Antibody Fv design against a Chitinolyticbacter monooxygenase

A largely helical surface that mixes exposed hydrophobic side chains with charged and polar ones poses a double problem: a binder must cover the greasy patches without burying polar groups unpartnered. Here that surface belongs to an antibiotic biosynthesis monooxygenase from Chitinolyticbacter, and the binder is an antibody Fv. Nothing is measured experimentally; all structures and binding outcomes are computed.

Target sequence: MFSQIVQFRLLAATEVDHFEALIDEMIAWLRAQPGFAGYQLFRAGRDGIDLIHWHDEAGCRASLAAFIETRLAQVLMALCEPQCNSFFGACRRWNGGTSLLLRQD

Starting binder: VH: QVQLVQSGAEVKKPGASVKVSCKASGYTFTDEDMNWVRQAPGQGLEWIGVILPKEDLKWLDQKFKDRVTITVDKSTSTAYMELSSLRSEDTAVYYCARLASSSSPFDYWGQGTLVTVSS VL: EIVLTQSPATLSLSPGERATLSCRASESSLDGYVLKLNWFQQKPGQPPKLLIHATSKLESGVPSRFSGSGSGTDFTLTISSLEPEDFAVYFCQQRFFIMKTFGGGTKVEIK

Folding the sequences together gives this model.
């Protein structure tokens, strides 16, 4: 499993319901991509972290390179403050249940 | 038959403002983003920013954020870019552009608007 | 943020020669995303025309003598055999979501 983890902050003017409706569109797009393994979104007020999980790094990099060219990606970026932090890495340790969305296919 | 038609050339003095218009036709104006790019004489292309007309969302390059205002009028399918506190270095051709994406394979550029800033 | 540096500034060649234009990025990735570049051609008095997207993919209607390649920080536009209509200015461009950045350009002129 290989994951992208993004820390972001919504603009003060961003409507949360609008943002989350666009996230649902993004999830639908991600589910159509080869090697997509799951998605998690965490929010605390305007602060957020999302995790996109992939079977491998190649699938992650290819799908995200295609995503950034979509209009959906442009809109999502424009709803957030310009500074965000991304992390890309392999899952080295997992100690959890087997019912996670990360194992679907 | 996508067309972007820009307002005419302008001559301005330092410290003034200029507002360039870009009227779009041949597509649904709110479905596509509108970019602004400038080119000083003998120089390269410089991206100014973009407006997403459907969402009324904007993003400006940091060097322009204090002096540029980008707007749209959806009823006339027209985008506007206003540059304030003009300097001689702002002399350029200003373009509006609907840039290609994965779902829209062609660029469409306005004819350009020459803005000359002279003292 | 990414700075794109094109070299040479001017390339003086004859028709039929091979042109090699370089674009160097200040970083190999932006926020963990691997860089891919677009290439534009601009003739005098005209707006730019997109030739290549995603580093190496030719746009529809662009002659096969044009090719793009590169990875990391080093990217290249190649014209295998220059035609008279290819003497123009060429720009590389990087996209990162909503943001765009252009290189300074390379003028290909007749020797």

Numbering is sequential along each chain, not by an antibody scheme. Binder residues are marked heavy or light, and unmarked residues belong to the target. Each trial starts from the reference, the best design so far.

Trial 1. Introducing light M99K leaves predicted affinity about the same. The CDR-L3 methionine rests against M77, whereas lysine finds no lasting partner, and light D31 stops packing against S86. These contacts appear dispensable here, but the reference stays unchanged.

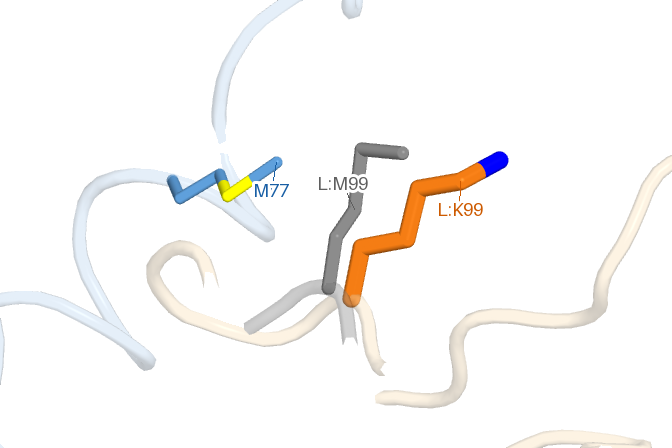
Light M99K beside target M77, with the old side chain gray, the new one orange and the target blue. In every panel, a dashed line is a polar contact in that particular model; only those that persist from model to model count as bonds in the text.

Trial 2. With heavy L52P and L57Q, the binder is expected to bind far less tightly. These CDR-H2 leucines cover a hydrophobic helical patch, the first at V75 and the second at A78 and L79. The variant cannot be placed reliably. Proline may distort the loop and glutamine may be too polar, but their effects are not separated. Neither is kept.

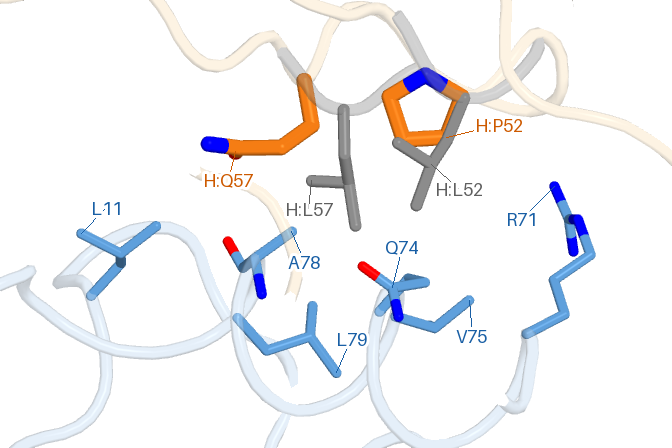
Heavy L52P and L57Q, overlaid on the earlier pose, near target V75, A78 and L79.

Trial 3. Light M99I renders the binder stickier toward the target in the prediction. Isoleucine meets M77 just as methionine does, so the contacts alone do not explain the gain. Its branched, less flexible side chain may cost less to immobilize. This design becomes the reference.

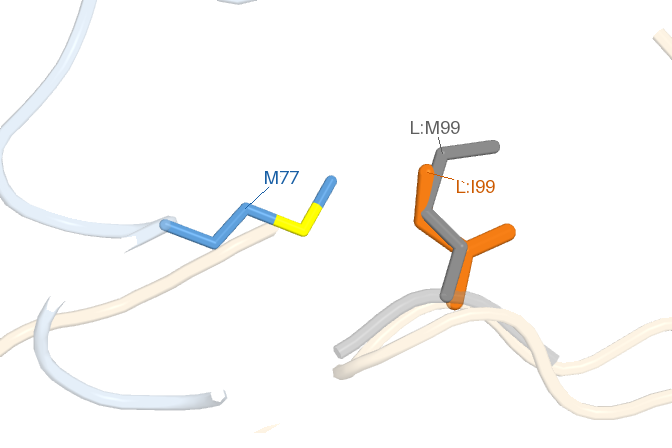
Light M99I beside target M77.

Trial 4. After heavy L52Y with light D31N and F97R, the binder is predicted to hold on more loosely than the reference does. Beforehand, heavy L52 lies against Q74 and V75, light D31 hydrogen-bonds to the strand residue S86, and light F97 covers I68, A73 and M77. The new binding geometry is uncertain. Putting charged arginine on a nonpolar patch is one plausible cost, and all three replacements are dropped.

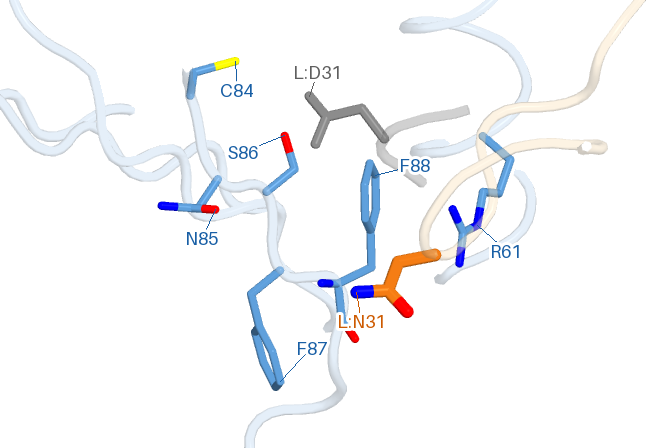
Light D31N, overlaid on the earlier pose, near target R61, S86 and F88.

Trial 5. Introducing heavy D31Y and S102R with light F97Y sharply lowers predicted affinity. In the reference, heavy D31 grazes R71, heavy S102 shares a main-chain hydrogen bond with E69, and light F97 occupies its nonpolar patch. Tyrosine might bury an unpartnered hydroxyl in that patch, but without a dependable model of the complex the cause stays open. The reference stands.

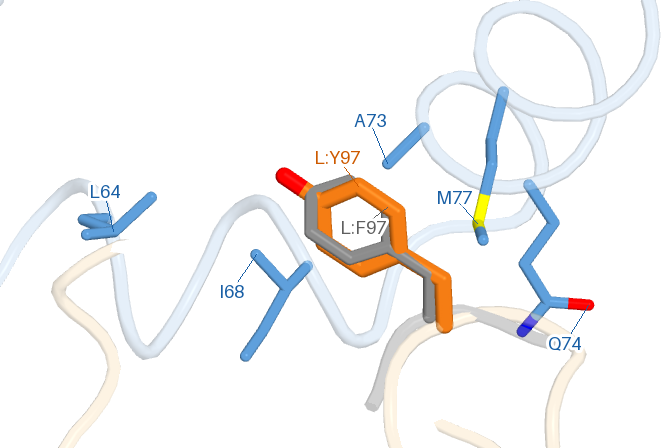
Light F97Y among target L64, I68, A73, Q74 and M77.

Trial 6. With light K36L, the binder is expected to bind about as tightly. The CDR-L1 lysine has no persistent contact, and leucine only brushes A65. Heavy D33 gains packing against R71, and heavy S102 against T70, without evident benefit. The replacement is not kept.

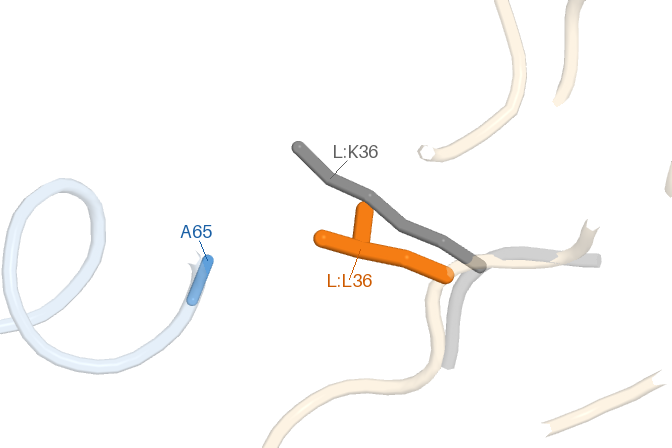
Light K36L near target A65.

Trial 7. Heavy S101F makes the modelled binder stickier toward the target. The CDR-H3 serine scarcely reaches E69, while phenylalanine lies against T70, R71 and Q74. Heavy T30 also gains a backbone hydrogen bond to R71, and heavy S102 packs against E69. The ring probably helps by covering the carbon portions of polar side chains. It is carried forward.

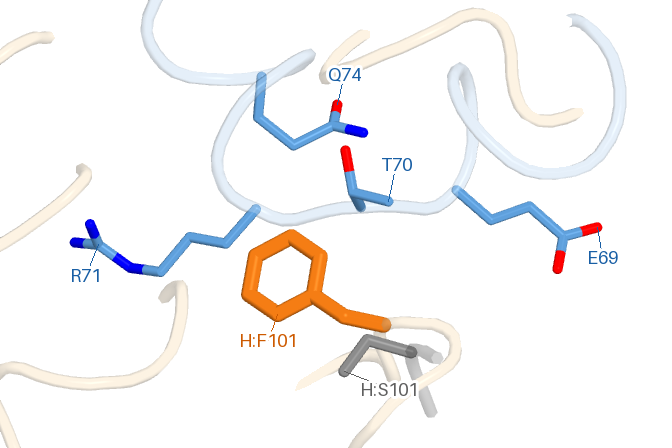
Heavy S101F with target E69, T70, R71 and Q74.

Trial 8. After light D31N, F96Y and I98L, the binder is predicted to hold on more tightly than the reference does. Light N31 retains only a backbone hydrogen bond from aspartate's network with S86. Light Y96 keeps I68 but leaves M77, and light L98 keeps its packing and backbone bond with Q74 but leaves A78. Light Y33 also loses its hydrogen bond to Q4. These sparser contacts do not explain the improvement. All three replacements enter the reference.

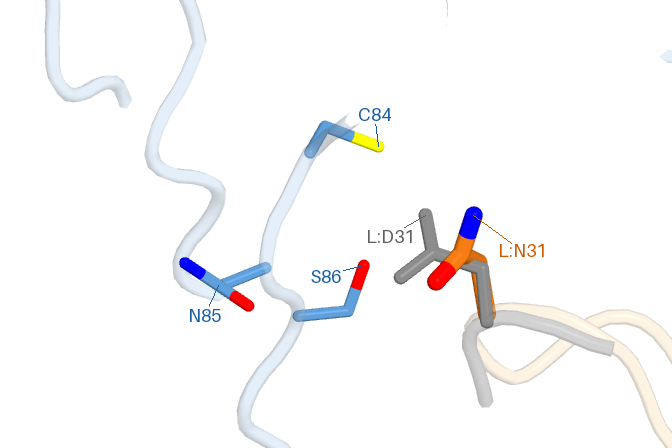
Light D31N beside target C84, N85 and S86.

Trial 9. Introducing heavy T30V and L57V with light Y96N greatly lowers computed affinity. Heavy V30 lacks threonine's backbone bond to R71, heavy V57 keeps A78 but trades L79 for L11, and light N96 loses the ring's contact with I68. Heavy L52 also leaves V75, and light I99 leaves M77. Eroded hydrophobic packing across both chains is a likely cause. The set is discarded.

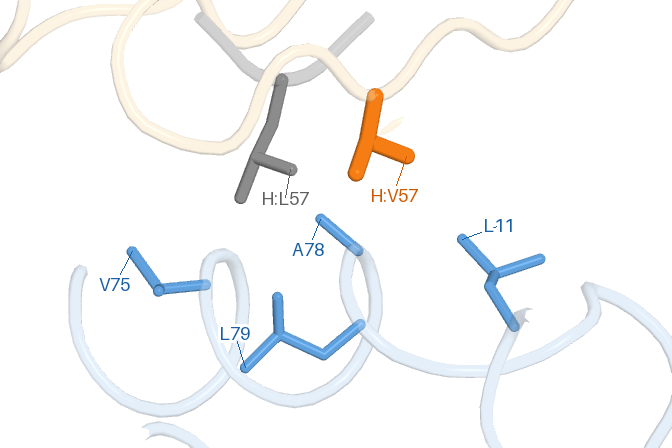
Heavy L57V among target L11, V75, A78 and L79.

Trial 10. With heavy K58R and S104K, the binder is expected to bind more tightly. Neither position, in CDR-H2 and CDR-H3 respectively, engages the target consistently before or after. Light N31 gains packing against S86, while light G32 loses its backbone bond to R61 and light Y96 its packing against I68. The benefit may be indirect, through loop shape or charge. Both replacements are kept.

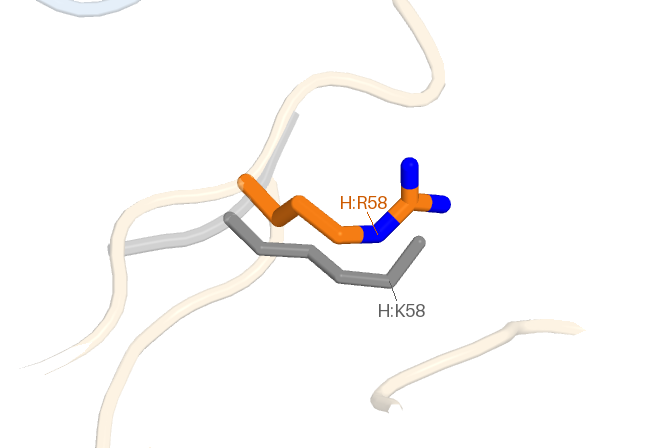
Heavy K58R, with no target residue near enough to draw.

Trial 11. Light K57T, F97M and K100M render the binder less sticky in the prediction. Neither lysine nor its replacement has a stable target contact. Light M97 still covers I68, A73 and M77 but misses Q74. Elsewhere, packing is lost between heavy F101 and T70, light N31 and S86, and light Y33 and L64, although the contacts lost in trial 10 return. Flexible methionine may fill the patch less well than a ring, but its effect is not isolated. The reference stands.

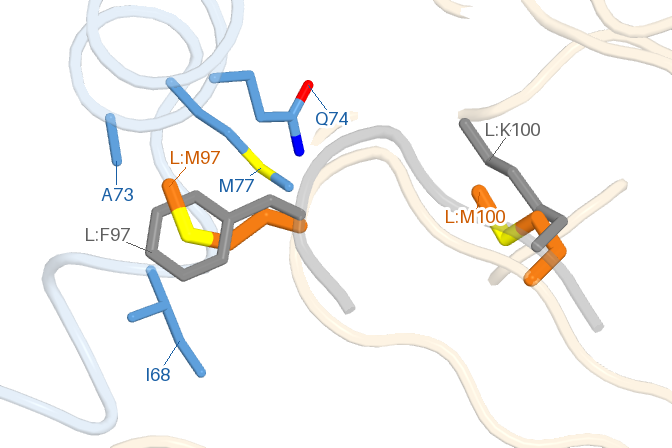
Light F97M and K100M with target I68, A73, Q74 and M77.

Trial 12. After heavy P53I and F101S with light N31D, the modelled binder holds on more loosely than the reference does. Heavy I53 newly grazes R71, and light D31 only skims S86 and F88 where asparagine packs against S86. Serine gives up the ring's contacts with E69, T70, R71 and Q74. Backbone bonds from heavy D31 to R71 and light L98 to Q74 also disappear. Together with trial 7, this suggests that removing the ring contributes. None is retained.

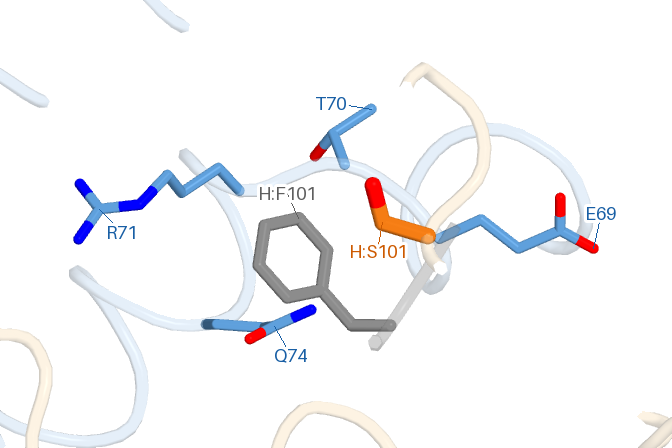
Heavy F101S with target E69, T70, R71 and Q74.

Trial 13. Introducing heavy D31W with light Y33V and L98Q lowers predicted affinity by a wide margin. Heavy W31 preserves the backbone bond to R71, and light V33 still meets L64 and I68. Light Q98 holds Q74 but loses leucine's contacts with M77 and A78, plausibly because an amide suits them poorly. Heavy F101 also slips off T70 and R71. No single cause is established, and the set is dropped.

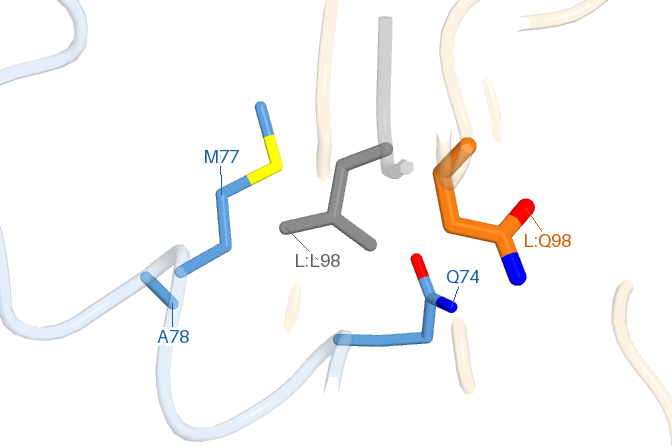
Light L98Q beside target Q74, M77 and A78.

Trial 14. With heavy K54E, L99F and A100D, the binder is expected to bind more tightly. Heavy E54, like the lysine, only brushes R71, though an acid may be more comfortable near that positive charge. The two CDR-H3 positions make no sustained target contact before or after. Light R95 gains a salt bridge with E69 and a hydrogen bond to the I68 backbone, while heavy F101 leaves T70 and R71. A loop rearrangement may favor these polar pairings. All three replacements are kept.

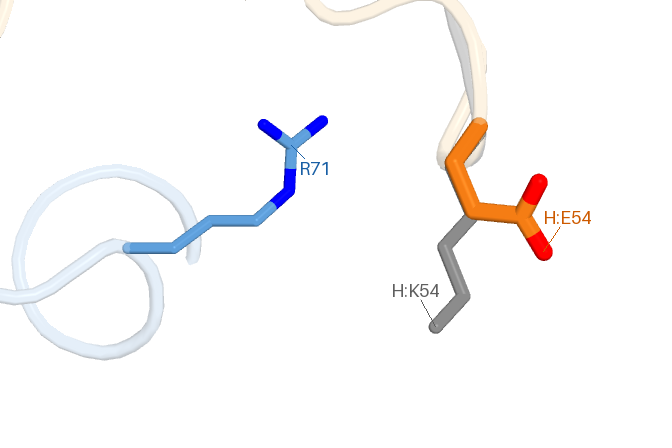
Heavy K54E near target R71.

Trial 15. Heavy E55S with light Y96F makes the binder far less sticky in the prediction. Heavy E55 forms a salt bridge with R71 and leans on V75, whereas light Y96 has only glancing contact with I68 and M77. The variant has no trustworthy placement. Earlier references tolerate light F96, so losing the glutamate is the likelier cause. Neither replacement is kept.

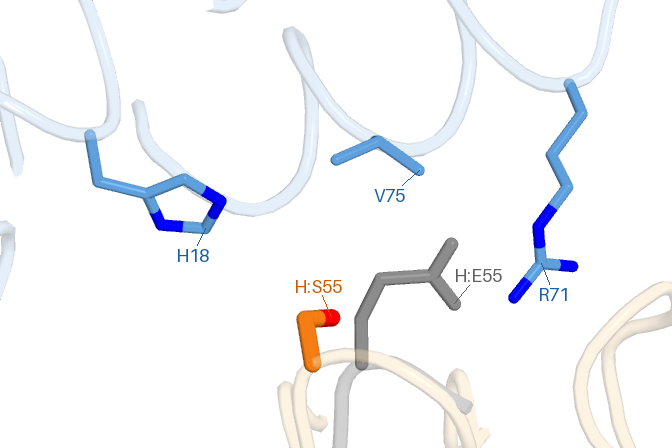
Heavy E55S with target H18, R71 and V75.

The best design overall comes from trial 14 and is predicted to bind far better than the start. It carries heavy K54E, K58R, L99F, A100D, S101F and S104K, with light D31N, F96Y, I98L and M99I.

Final binder: VH: QVQLVQSGAEVKKPGASVKVSCKASGYTFTDEDMNWVRQAPGQGLEWIGVILPEEDLRWLDQKFKDRVTITVDKSTSTAYMELSSLRSEDTAVYYCARFDFSSKPFDYWGQGTLVTVSS VL: EIVLTQSPATLSLSPGERATLSCRASESSLNGYVLKLNWFQQKPGQPPKLLIHATSKLESGVPSRFSGSGSGTDFTLTISSLEPEDFAVYFCQQRYFLIKTFGGGTKVEIK

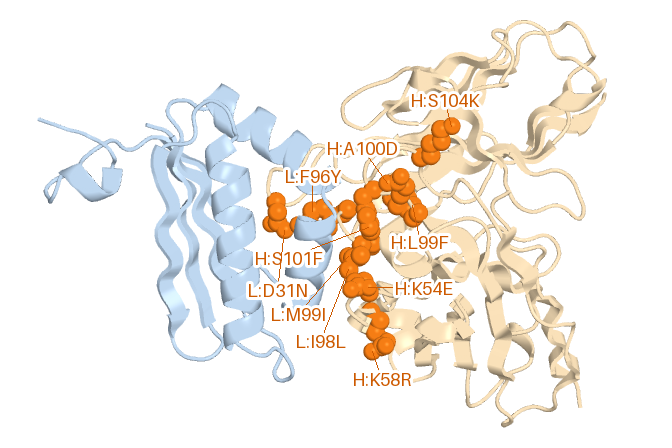
The final complex, with the target pale blue, the binder pale orange and side chains that differ from the start as orange spheres.

Against this target, the predictions favor hydrophobic cover over the helical surface. Heavy L52, L57 and W59 span V75, M77, A78, L79 and P82, while light Y33, F97, L98 and I99 span L64, I68, A73, M77 and A78. Isoleucine at light 99 and phenylalanine at heavy 101, against Q74, are the individually supported gains. Charged and polar residues are best given partners: acidic heavy E55 for R71, basic light R95 and K36 for E69, and backbone hydrogen bonds from heavy D31 to R71 and light L98 to Q74.

The cautions are less certain because they come from combined replacements. The predictions argue against removing the acid at heavy 55, exchanging the phenylalanine at light 97, putting proline at heavy 52, or placing shorter or polar side chains where heavy L57 and light L98 meet the hydrophobic patch.